# Designing a nanobody against an Oxalobacteraceae DUF3297 family protein

This site asks a binder to cover nonpolar surface and satisfy polar groups at the same time. On the target, a DUF3297 family protein from Oxalobacteraceae, a methionine and valines lie on strands beside an alanine- and glycine-containing loop, with lysines and arginines around them. Covering such a patch displaces water, so any charge or backbone group buried along the way needs a new partner.

Target sequence: MNDTTHRPLFPDRLSIDPRSPYYNAAIFEHDVGIKLNDKERSDVEEYCISEGWVRVPAGKALDRKGNPLLMKVKGKVEPYYR

Starting nanobody: QVKLEESGGGLVQAGGSLRLSCAASGRTFSSYFMGWFRQTPGKERELVAAIDGDGDDIHYADSVKGRFTISRDNAKSTVYLQMNSLKPEDTAVYYCAAFDSERYEDYWGPGTQVTVSS

The predicted pose of the binder on its target:
Amino acid sequence: MNDTTHRPLFPDRLSIDPRSPYYNAAIFEHDVGIKLNDKERSDVEEYCISEGWVRVPAGKALDRKGNPLLMKVKGKVEPYYR
Amino acid sequence: QVKLEESGGGLVQAGGSLRLSCAASGRTFSSYFMGWFRQTPGKERELVAAIDGDGDDIHYADSVKGRFTISRDNAKSTVYLQMNSLKPEDTAVYYCAAFDSERYEDYWGPGTQVTVSS
Repeated sequence: MNDTTHRPLFPDRLSIDPRSPYYNAAIFEHDVGIKLNDKERSDVEEYCISEGWVRVPAGKALDRKGNPLLMKVKGKVEPYYR
Repeated sequence: QVKLEESGGGLVQAGGSLRLSCAASGRTFSSYFMGWFRQTPGKERELVAAIDGDGDDIHYADSVKGRFTISRDNAKSTVYLQMNSLKPEDTAVYYCAAFDSERYEDYWGPGTQVTVSS
């Protein structure tokens, strides 16, 4: 096998939170970018391609545990390796 | 710009109910996350409830879960907080907030007082 690429295929759903069932350490060994509706977003903490959303902080709001409140933004999701 | 105005606050006995409304004017309402926060003197504002643009993603503070319900009517550019089984601990100024996720900008109303007597 002569494939020299070691970058995993992007899953349908992916989270940067290591406690999430959608976390994938192998992907995060690489520099990951996310586009929503063809526009780069730097604030994405989770995405789902088939459902068409990203999860991002809602301004400066905090959840009940003091973490940023995450809310969905709908659209066409495109993860990529920089 | 978005302007927000809360209404429906007031004095109520413990165990009672109130419904808060927040009217939004300005840009497209359905593109904003909306939230209710509350604040007592000397404390920071705390999240009560939040709702996404189409009403599918809803969050509540543990202290109000099961008692409060957030909803929105995008046709009327209005977000609501139905507050049931009110407790004296719910006494606070309640603020409506709108969040522009693309610009990381927060908009706040002037607040409405809710007072729950024992």

Every structure and every verdict on binding here comes from prediction, not measurement. Numbering is sequential along each chain and follows no antibody scheme.

At the start, the binder's CDR1 residue Phe33 lies against target Val56, Ala58, Met71, Lys72 and Val73. CDR2 meets the strand from Leu70 to Lys74, while CDR3 reaches Arg41 and the loop from Ala58 to Ala61. Each variant is made from the running best and compared with it.

## 1. Phe99Tyr and Ser101Val

With Phe99Tyr and Ser101Val, both in CDR3, predicted affinity is higher. Phe99 touches target Ala58 and Ala61, whereas tyrosine lies against Ala58 and Gly59. Val101 keeps serine's backbone hydrogen bond to target Arg41 and adds packing on Val73, a natural partner for a branched nonpolar side chain. Binder Asp106 loses its hydrogen bond to the target's Lys60 backbone. This variant cannot divide the credit between the swaps, and both are carried forward.

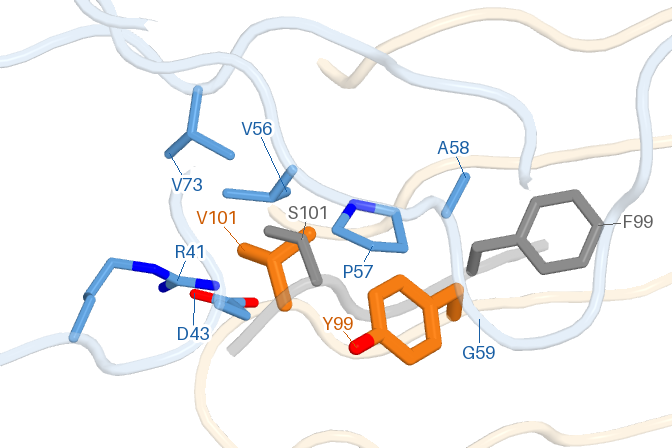
Phe99Tyr and Ser101Val near target Arg41, Ala58, Gly59 and Val73, with old side chains in gray, new ones in orange and target residues in blue. The close-ups each come from a single predicted structure, whose polar contacts are dashed; a bond that most other predictions lack is treated as absent in the text.

## 2. Ala50Ile and Tyr104Phe

Combining Ala50Ile in CDR2 with Tyr104Phe in CDR3 is favored by the calculation. Position 50 touches target Met71 before and after, but isoleucine offers more hydrocarbon to that flexible, nonpolar side chain. Without its hydroxyl, the ring at 104 trades target Arg41 for Asp43. Binder Asp62 also stops touching target Arg64. Fuller packing on Met71 is a plausible source of the gain, though neither swap is tested alone. Both join the running best.

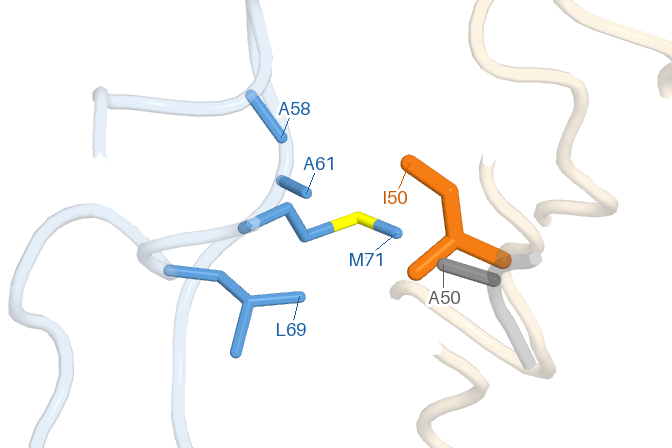
Ala50Ile with target Ala58, Ala61, Leu69 and Met71.

## 3. Tyr99Phe

Tyr99Phe is expected to give a much weaker binder. Either ring rests on target Ala58 and Gly59, so the contacts do not explain the drop. The side chains differ only by a hydroxyl, which suggests that a polar tip is useful beside this loop, although no hydrogen-bond partner is identified. Tyr99 stays.

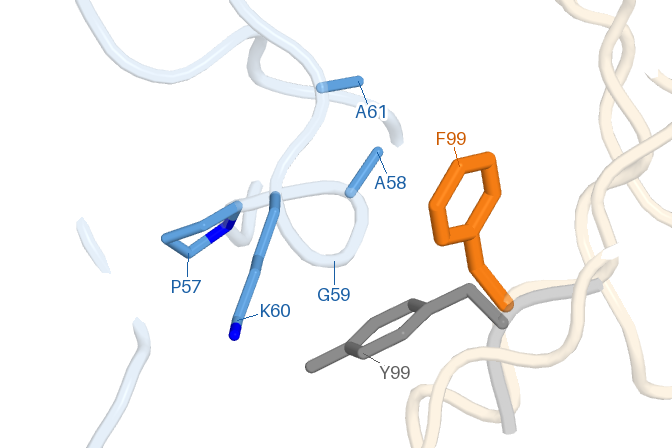
Tyr99Phe beside the target segment from Pro57 to Ala61.

## 4. Ile50Ala and Phe104Met

Predicted affinity is far lower with Ile50Ala and Phe104Met. Alanine still reaches target Met71 and methionine still reaches Asp43, but the first is smaller than the residue it replaces and the second lacks a rigid, flat face. Elsewhere, binder Lys65 comes close to the like-charged target Arg64, and binder Asp56 stops packing on Lys74. Looser packing and repulsion could both contribute. Neither swap is kept.

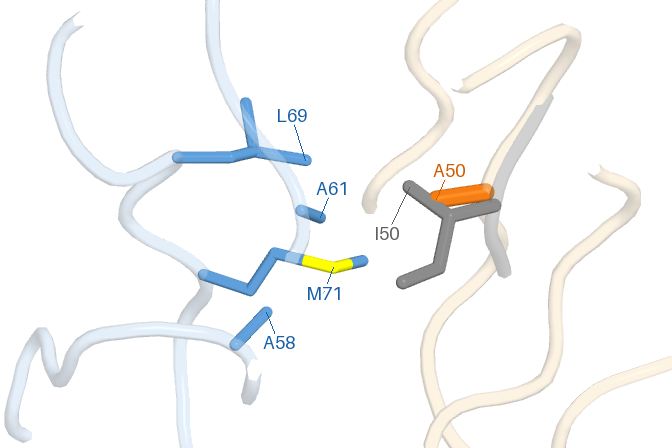
Ile50Ala with target Ala58, Ala61, Leu69 and Met71.

## 5. Asp57Tyr and Asp106Gly

The calculation strongly disfavors Asp57Tyr in CDR2 paired with Asp106Gly in CDR3. In the running best, Asp57 touches target Met71 and hydrogen-bonds to the Lys72 backbone, while Asp106 once again bonds to the Lys60 backbone. The variant has no reliable placement on the target, so its contacts cannot be read. Removing two carboxylates from a lysine-rich interface may be costly, but their shares cannot be separated here. Both aspartates remain.

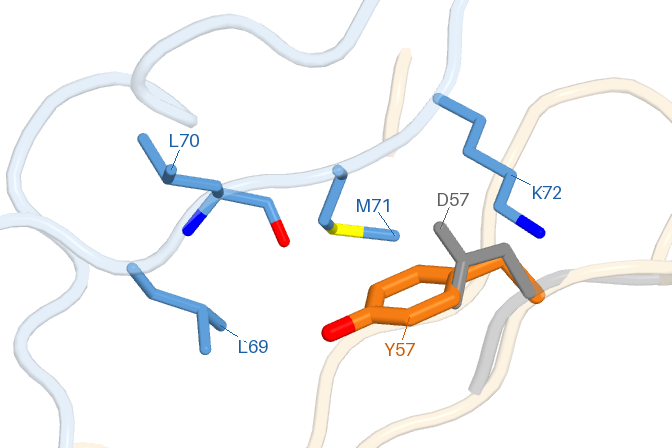
Asp57Tyr near target Leu69 through Lys72, with the variant overlaid on the earlier design's pose.

## 6. Asp52Asn

Asp52Asn, in CDR2, is expected to make a stronger binder. Aspartate only grazes target Met71 and Lys72, whereas asparagine forms a hydrogen bond with the Lys72 backbone. The amide is about the same size as the carboxylate but can donate a hydrogen bond, and it may also ease the crowding of negative charge in this acidic loop. Packing on target Lys74 passes from binder Asp56 to Asp54. This variant becomes the running best.

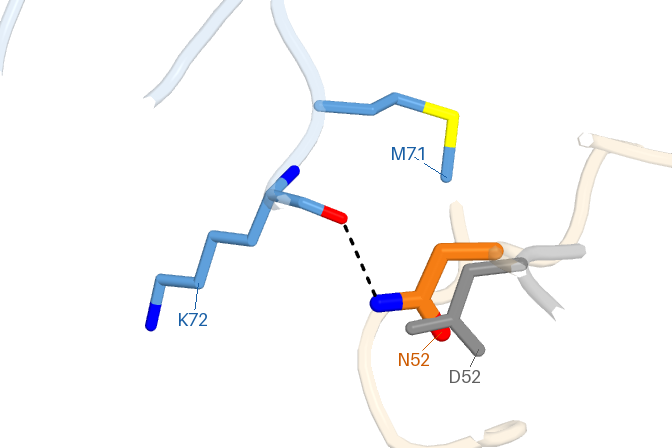
Asp52Asn beside target Met71 and Lys72.

## 7. Asp54Glu and Asp57Gly

Asp54Glu with Asp57Gly, both in CDR2, leaves predicted affinity far lower. Beforehand, Asp54 rests on target Lys74, and Asp57 lies against Met71 and Lys72 while bonding to the Lys72 backbone. Afterwards the model finds no dependable pose. Glutamate preserves the charge while glycine removes a whole side chain, making position 57 the likelier cause, though this is an inference. The running best is unchanged.

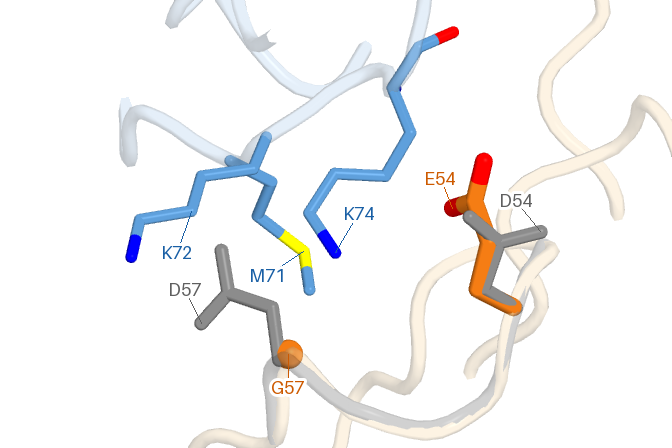
Asp54Glu and Asp57Gly near target Met71, Lys72 and Lys74, with the variant overlaid on the earlier design's pose.

## 8. Asn52Leu and Phe104Tyr

The variant carrying Asn52Leu and Phe104Tyr is heavily disfavored by the calculation. Leucine's side chain cannot reproduce asparagine's hydrogen bond to the target's Lys72 backbone, and tyrosine adds a hydroxyl to the ring that packs on Asp43. The resulting complex is too uncertain to show new contacts. Tyr104 is compatible with a defined interface in the starting design, which points tentatively to position 52. Both swaps are dropped.

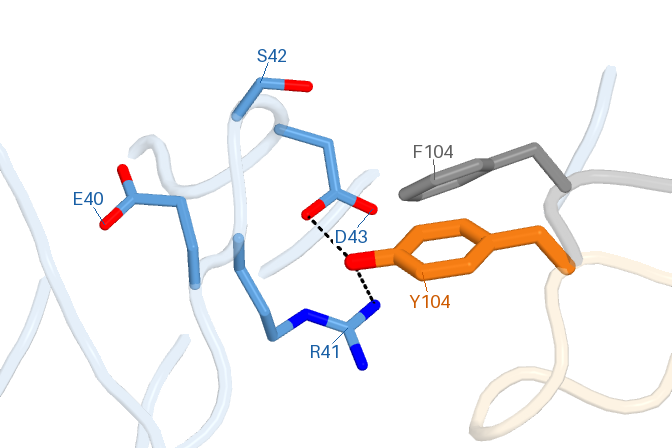
Phe104Tyr beside target Glu40, Arg41, Ser42 and Asp43.

## 9. Phe33Gln and Ile58Val

A much weaker binder is expected from Phe33Gln in CDR1 and Ile58Val in CDR2. Phenylalanine spans target Val56, Ala58, Met71, Lys72 and Val73, while glutamine retains only Ala58. Binder position 58 goes from no stable contact to a light brush with Met71, and binder Asp54 loses its packing on Lys74. The likeliest explanation is that a flexible, polar side chain covers this largely nonpolar patch poorly. Neither change is carried forward.

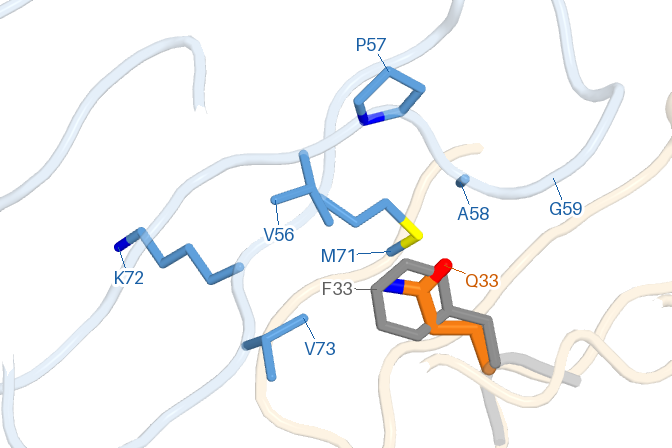
Phe33Gln among target Val56, Ala58, Met71, Lys72 and Val73.

## 10. Phe33Ser and Phe104Arg

With Phe33Ser and Phe104Arg, predicted affinity falls sharply. Serine is too small to replace the ring over the target's Val56 and Met71 patch. Arginine could in principle pair with target Asp43, where Phe104 packs, but it also brings positive charge toward Arg41. No trustworthy pose emerges to test either idea, and both phenylalanines stay.

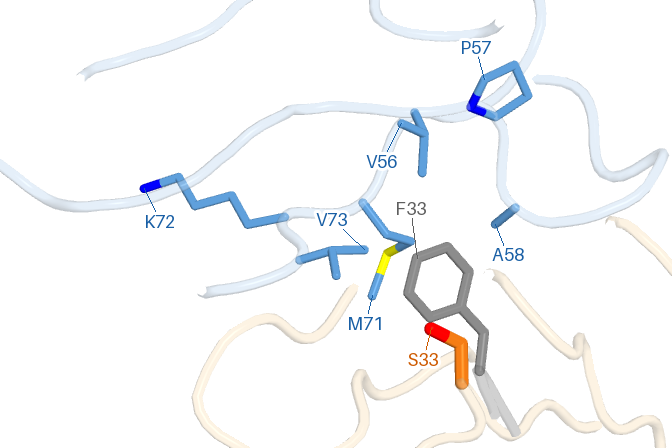
Phe33Ser among target Val56, Ala58, Met71, Lys72 and Val73.

## 11. Asp56Gln and Asp57Asn

Asp56Gln and Asp57Asn together are strongly disfavored by the calculation. In the running best, Asp56 forms a salt bridge with target Lys74 and Asp57 bonds to the Lys72 backbone. The amides remain polar but carry no charge, and the variant cannot be placed with confidence. The swap that helps at position 52 thus does not extend to this pair, perhaps because these carboxylates already have suitable partners. Both aspartates are retained.

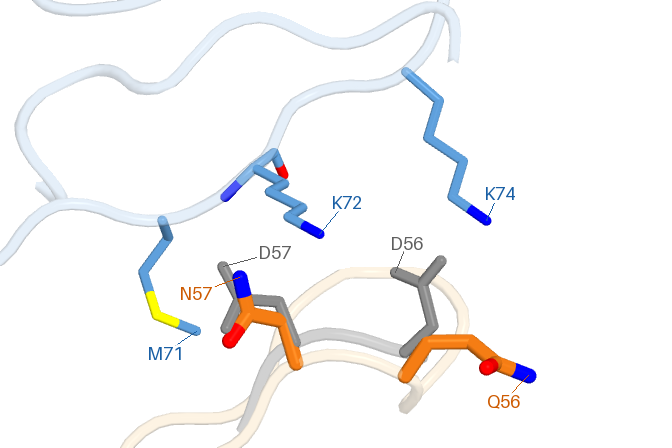
Asp56Gln and Asp57Asn near target Met71, Lys72 and Lys74.

## 12. Asp57Leu

Predicted affinity is much lower for Asp57Leu alone. The binder shifts on the target, and leucine ends up against Arg64 instead of Met71 and Lys72. The aspartate's backbone hydrogen bond disappears, as does that of binder Asn52, and binder Phe33 loses target Val56 and Lys72. Leucine is roughly the shape of aspartate, so the polar end of Asp57 appears to hold CDR2 in register with the strand. The swap is discarded.

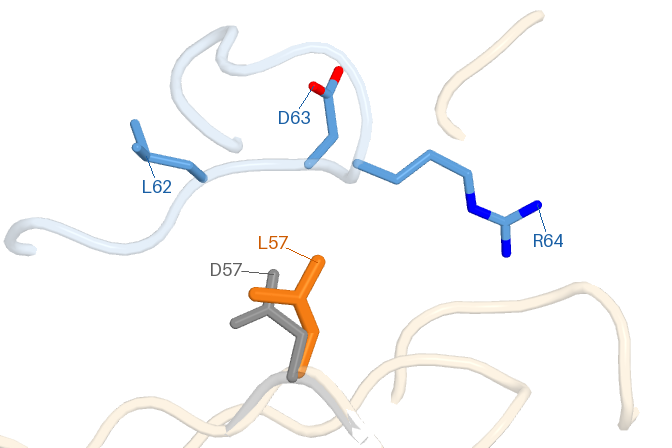
Asp57Leu near target Leu62, Asp63 and Arg64, with the old binder overlaid on the new pose.

## 13. Asp57Tyr

Asp57Tyr, now on its own, is expected to yield a far weaker binder. No credible pose replaces the aspartate's contacts with target Met71 and Lys72. A hydroxyl on a long ring is probably a poor substitute for a short carboxylate so near the target backbone. This swap could by itself account for variant 5, leaving the effect of Asp106Gly unknown. Asp57 stays.

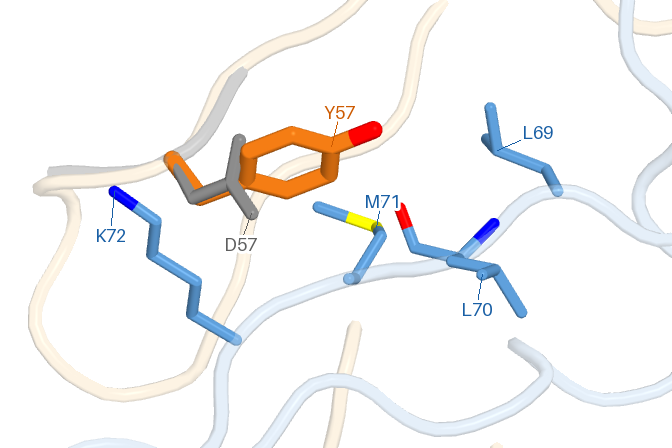
Asp57Tyr near target Leu69 through Lys72, with the variant overlaid on the earlier design's pose.

## 14. Tyr99Leu and Val101Ser

The calculation disfavors Tyr99Leu with Val101Ser by a wide margin. The pose changes, taking position 99 from target Ala58 and Gly59 to Met71. Position 101 leaves Arg41 and Val73, and serine instead touches Leu70 and bonds to its backbone. Binder Phe33 loses target Lys72, and framework residues Phe37 and Leu47 lose Ala61. The new hydrogen bond evidently does not make up for the displaced packing, and the running best stands.

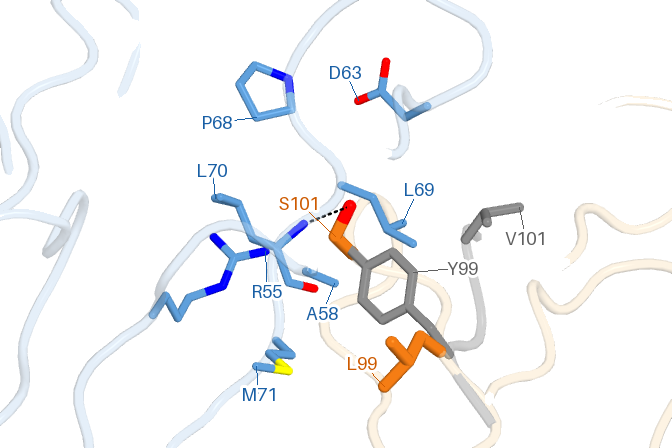
Tyr99Leu and Val101Ser near target Ala58, Leu69, Leu70 and Met71, with the old binder overlaid on the new pose.

## 15. Asn52Tyr and Tyr99Trp

For Asn52Tyr plus Tyr99Trp, predicted affinity is far lower. Both swaps add bulk, one where asparagine bonds to the target's Lys72 backbone and the other where tyrosine lies on Ala58 and Gly59. Crowding is possible at either place, but with no well-defined complex the cause remains open. Neither swap is adopted.

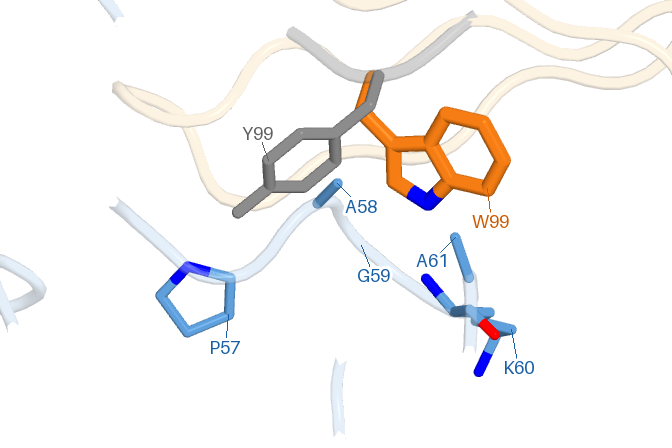
Tyr99Trp beside target Pro57 through Ala61, with the variant overlaid on the earlier design's pose.

## 16. Tyr99Leu

By itself, Tyr99Leu is expected to give a weaker binder. Leucine keeps target Ala58 but no longer reaches Gly59. As in variant 14, binder Phe33 loses Lys72, and binder Phe37 and Leu47 lose Ala61. The drop is smaller than in that variant, suggesting that Val101 matters too. It is also smaller than for Tyr99Phe, a difference the contacts do not explain. Tyr99 is kept.

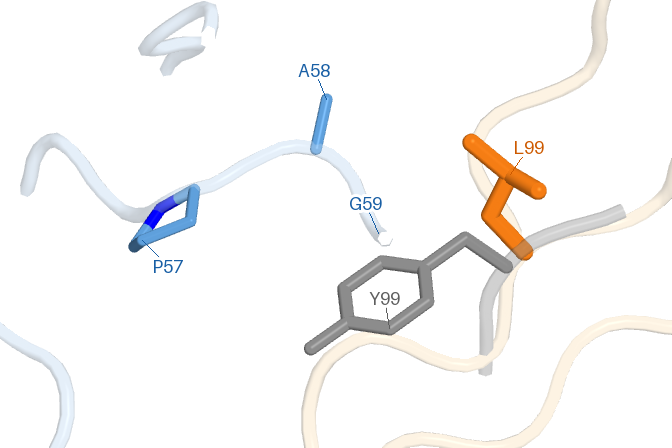
Tyr99Leu beside target Pro57, Ala58 and Gly59.

## 17. Tyr99Phe and Phe104Trp

Tyr99Phe combined with Phe104Trp is strongly disfavored by the calculation. Phe99 still lies on target Ala58 and Gly59, and tryptophan adds a hydrogen bond to Asp43 while continuing to pack on it. However, binder Leu47 loses target Ala61 and binder Val101 loses Val73. Since Tyr99Phe alone is already costly in variant 3, tryptophan cannot be blamed, though it does not rescue the design. Neither swap is carried forward.

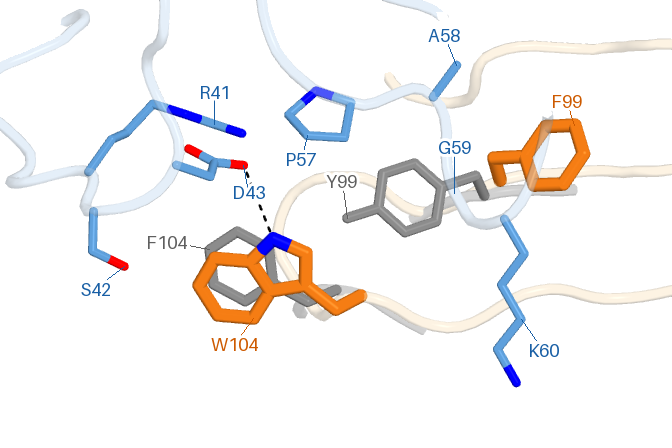
Tyr99Phe and Phe104Trp near target Arg41, Asp43, Ala58 and Gly59.

## What this target wants from a binder

The best design overall is variant 6, which differs from the start by Ala50Ile, Asp52Asn, Phe99Tyr, Ser101Val and Tyr104Phe. Its predicted affinity is far higher than the starting nanobody's, and its interface is modelled with confidence.

Final nanobody: QVKLEESGGGLVQAGGSLRLSCAASGRTFSSYFMGWFRQTPGKERELVAIINGDGDDIHYADSVKGRFTISRDNAKSTVYLQMNSLKPEDTAVYYCAAYDVERFEDYWGPGTQVTVSS

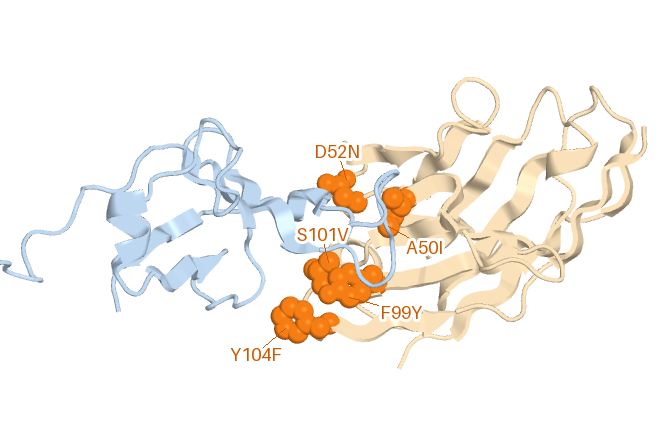
The whole final complex, with the target in pale blue, the binder in pale orange and side chains that differ from the start as orange spheres.

The predictions favor nonpolar cover for the target's Val56, Met71 and Val73 patch: an aromatic ring at binder position 33, supported by Ile50 and Val101. Phe104 packs on target Asp43, and framework Phe37 and Leu47 meet Ala61. The preferences at 33, 50, 101 and 104 rest on paired swaps and are therefore less certain.

Single swaps give the clearest guidance. The predictions favor tyrosine at binder position 99, against target Ala58 and Gly59, and short polar side chains facing the Lys72 backbone, with a neutral amide at 52 and a carboxylate at 57. At the rim, binder Asp56 and Asp62 form salt bridges with target Lys74 and Arg64.

On this evidence, avoid small or polar replacements for the binder's Phe33, bulky or nonpolar residues at 52, phenylalanine or leucine at 99, and above all the loss of Asp57, whose every tested replacement comes with much lower predicted affinity.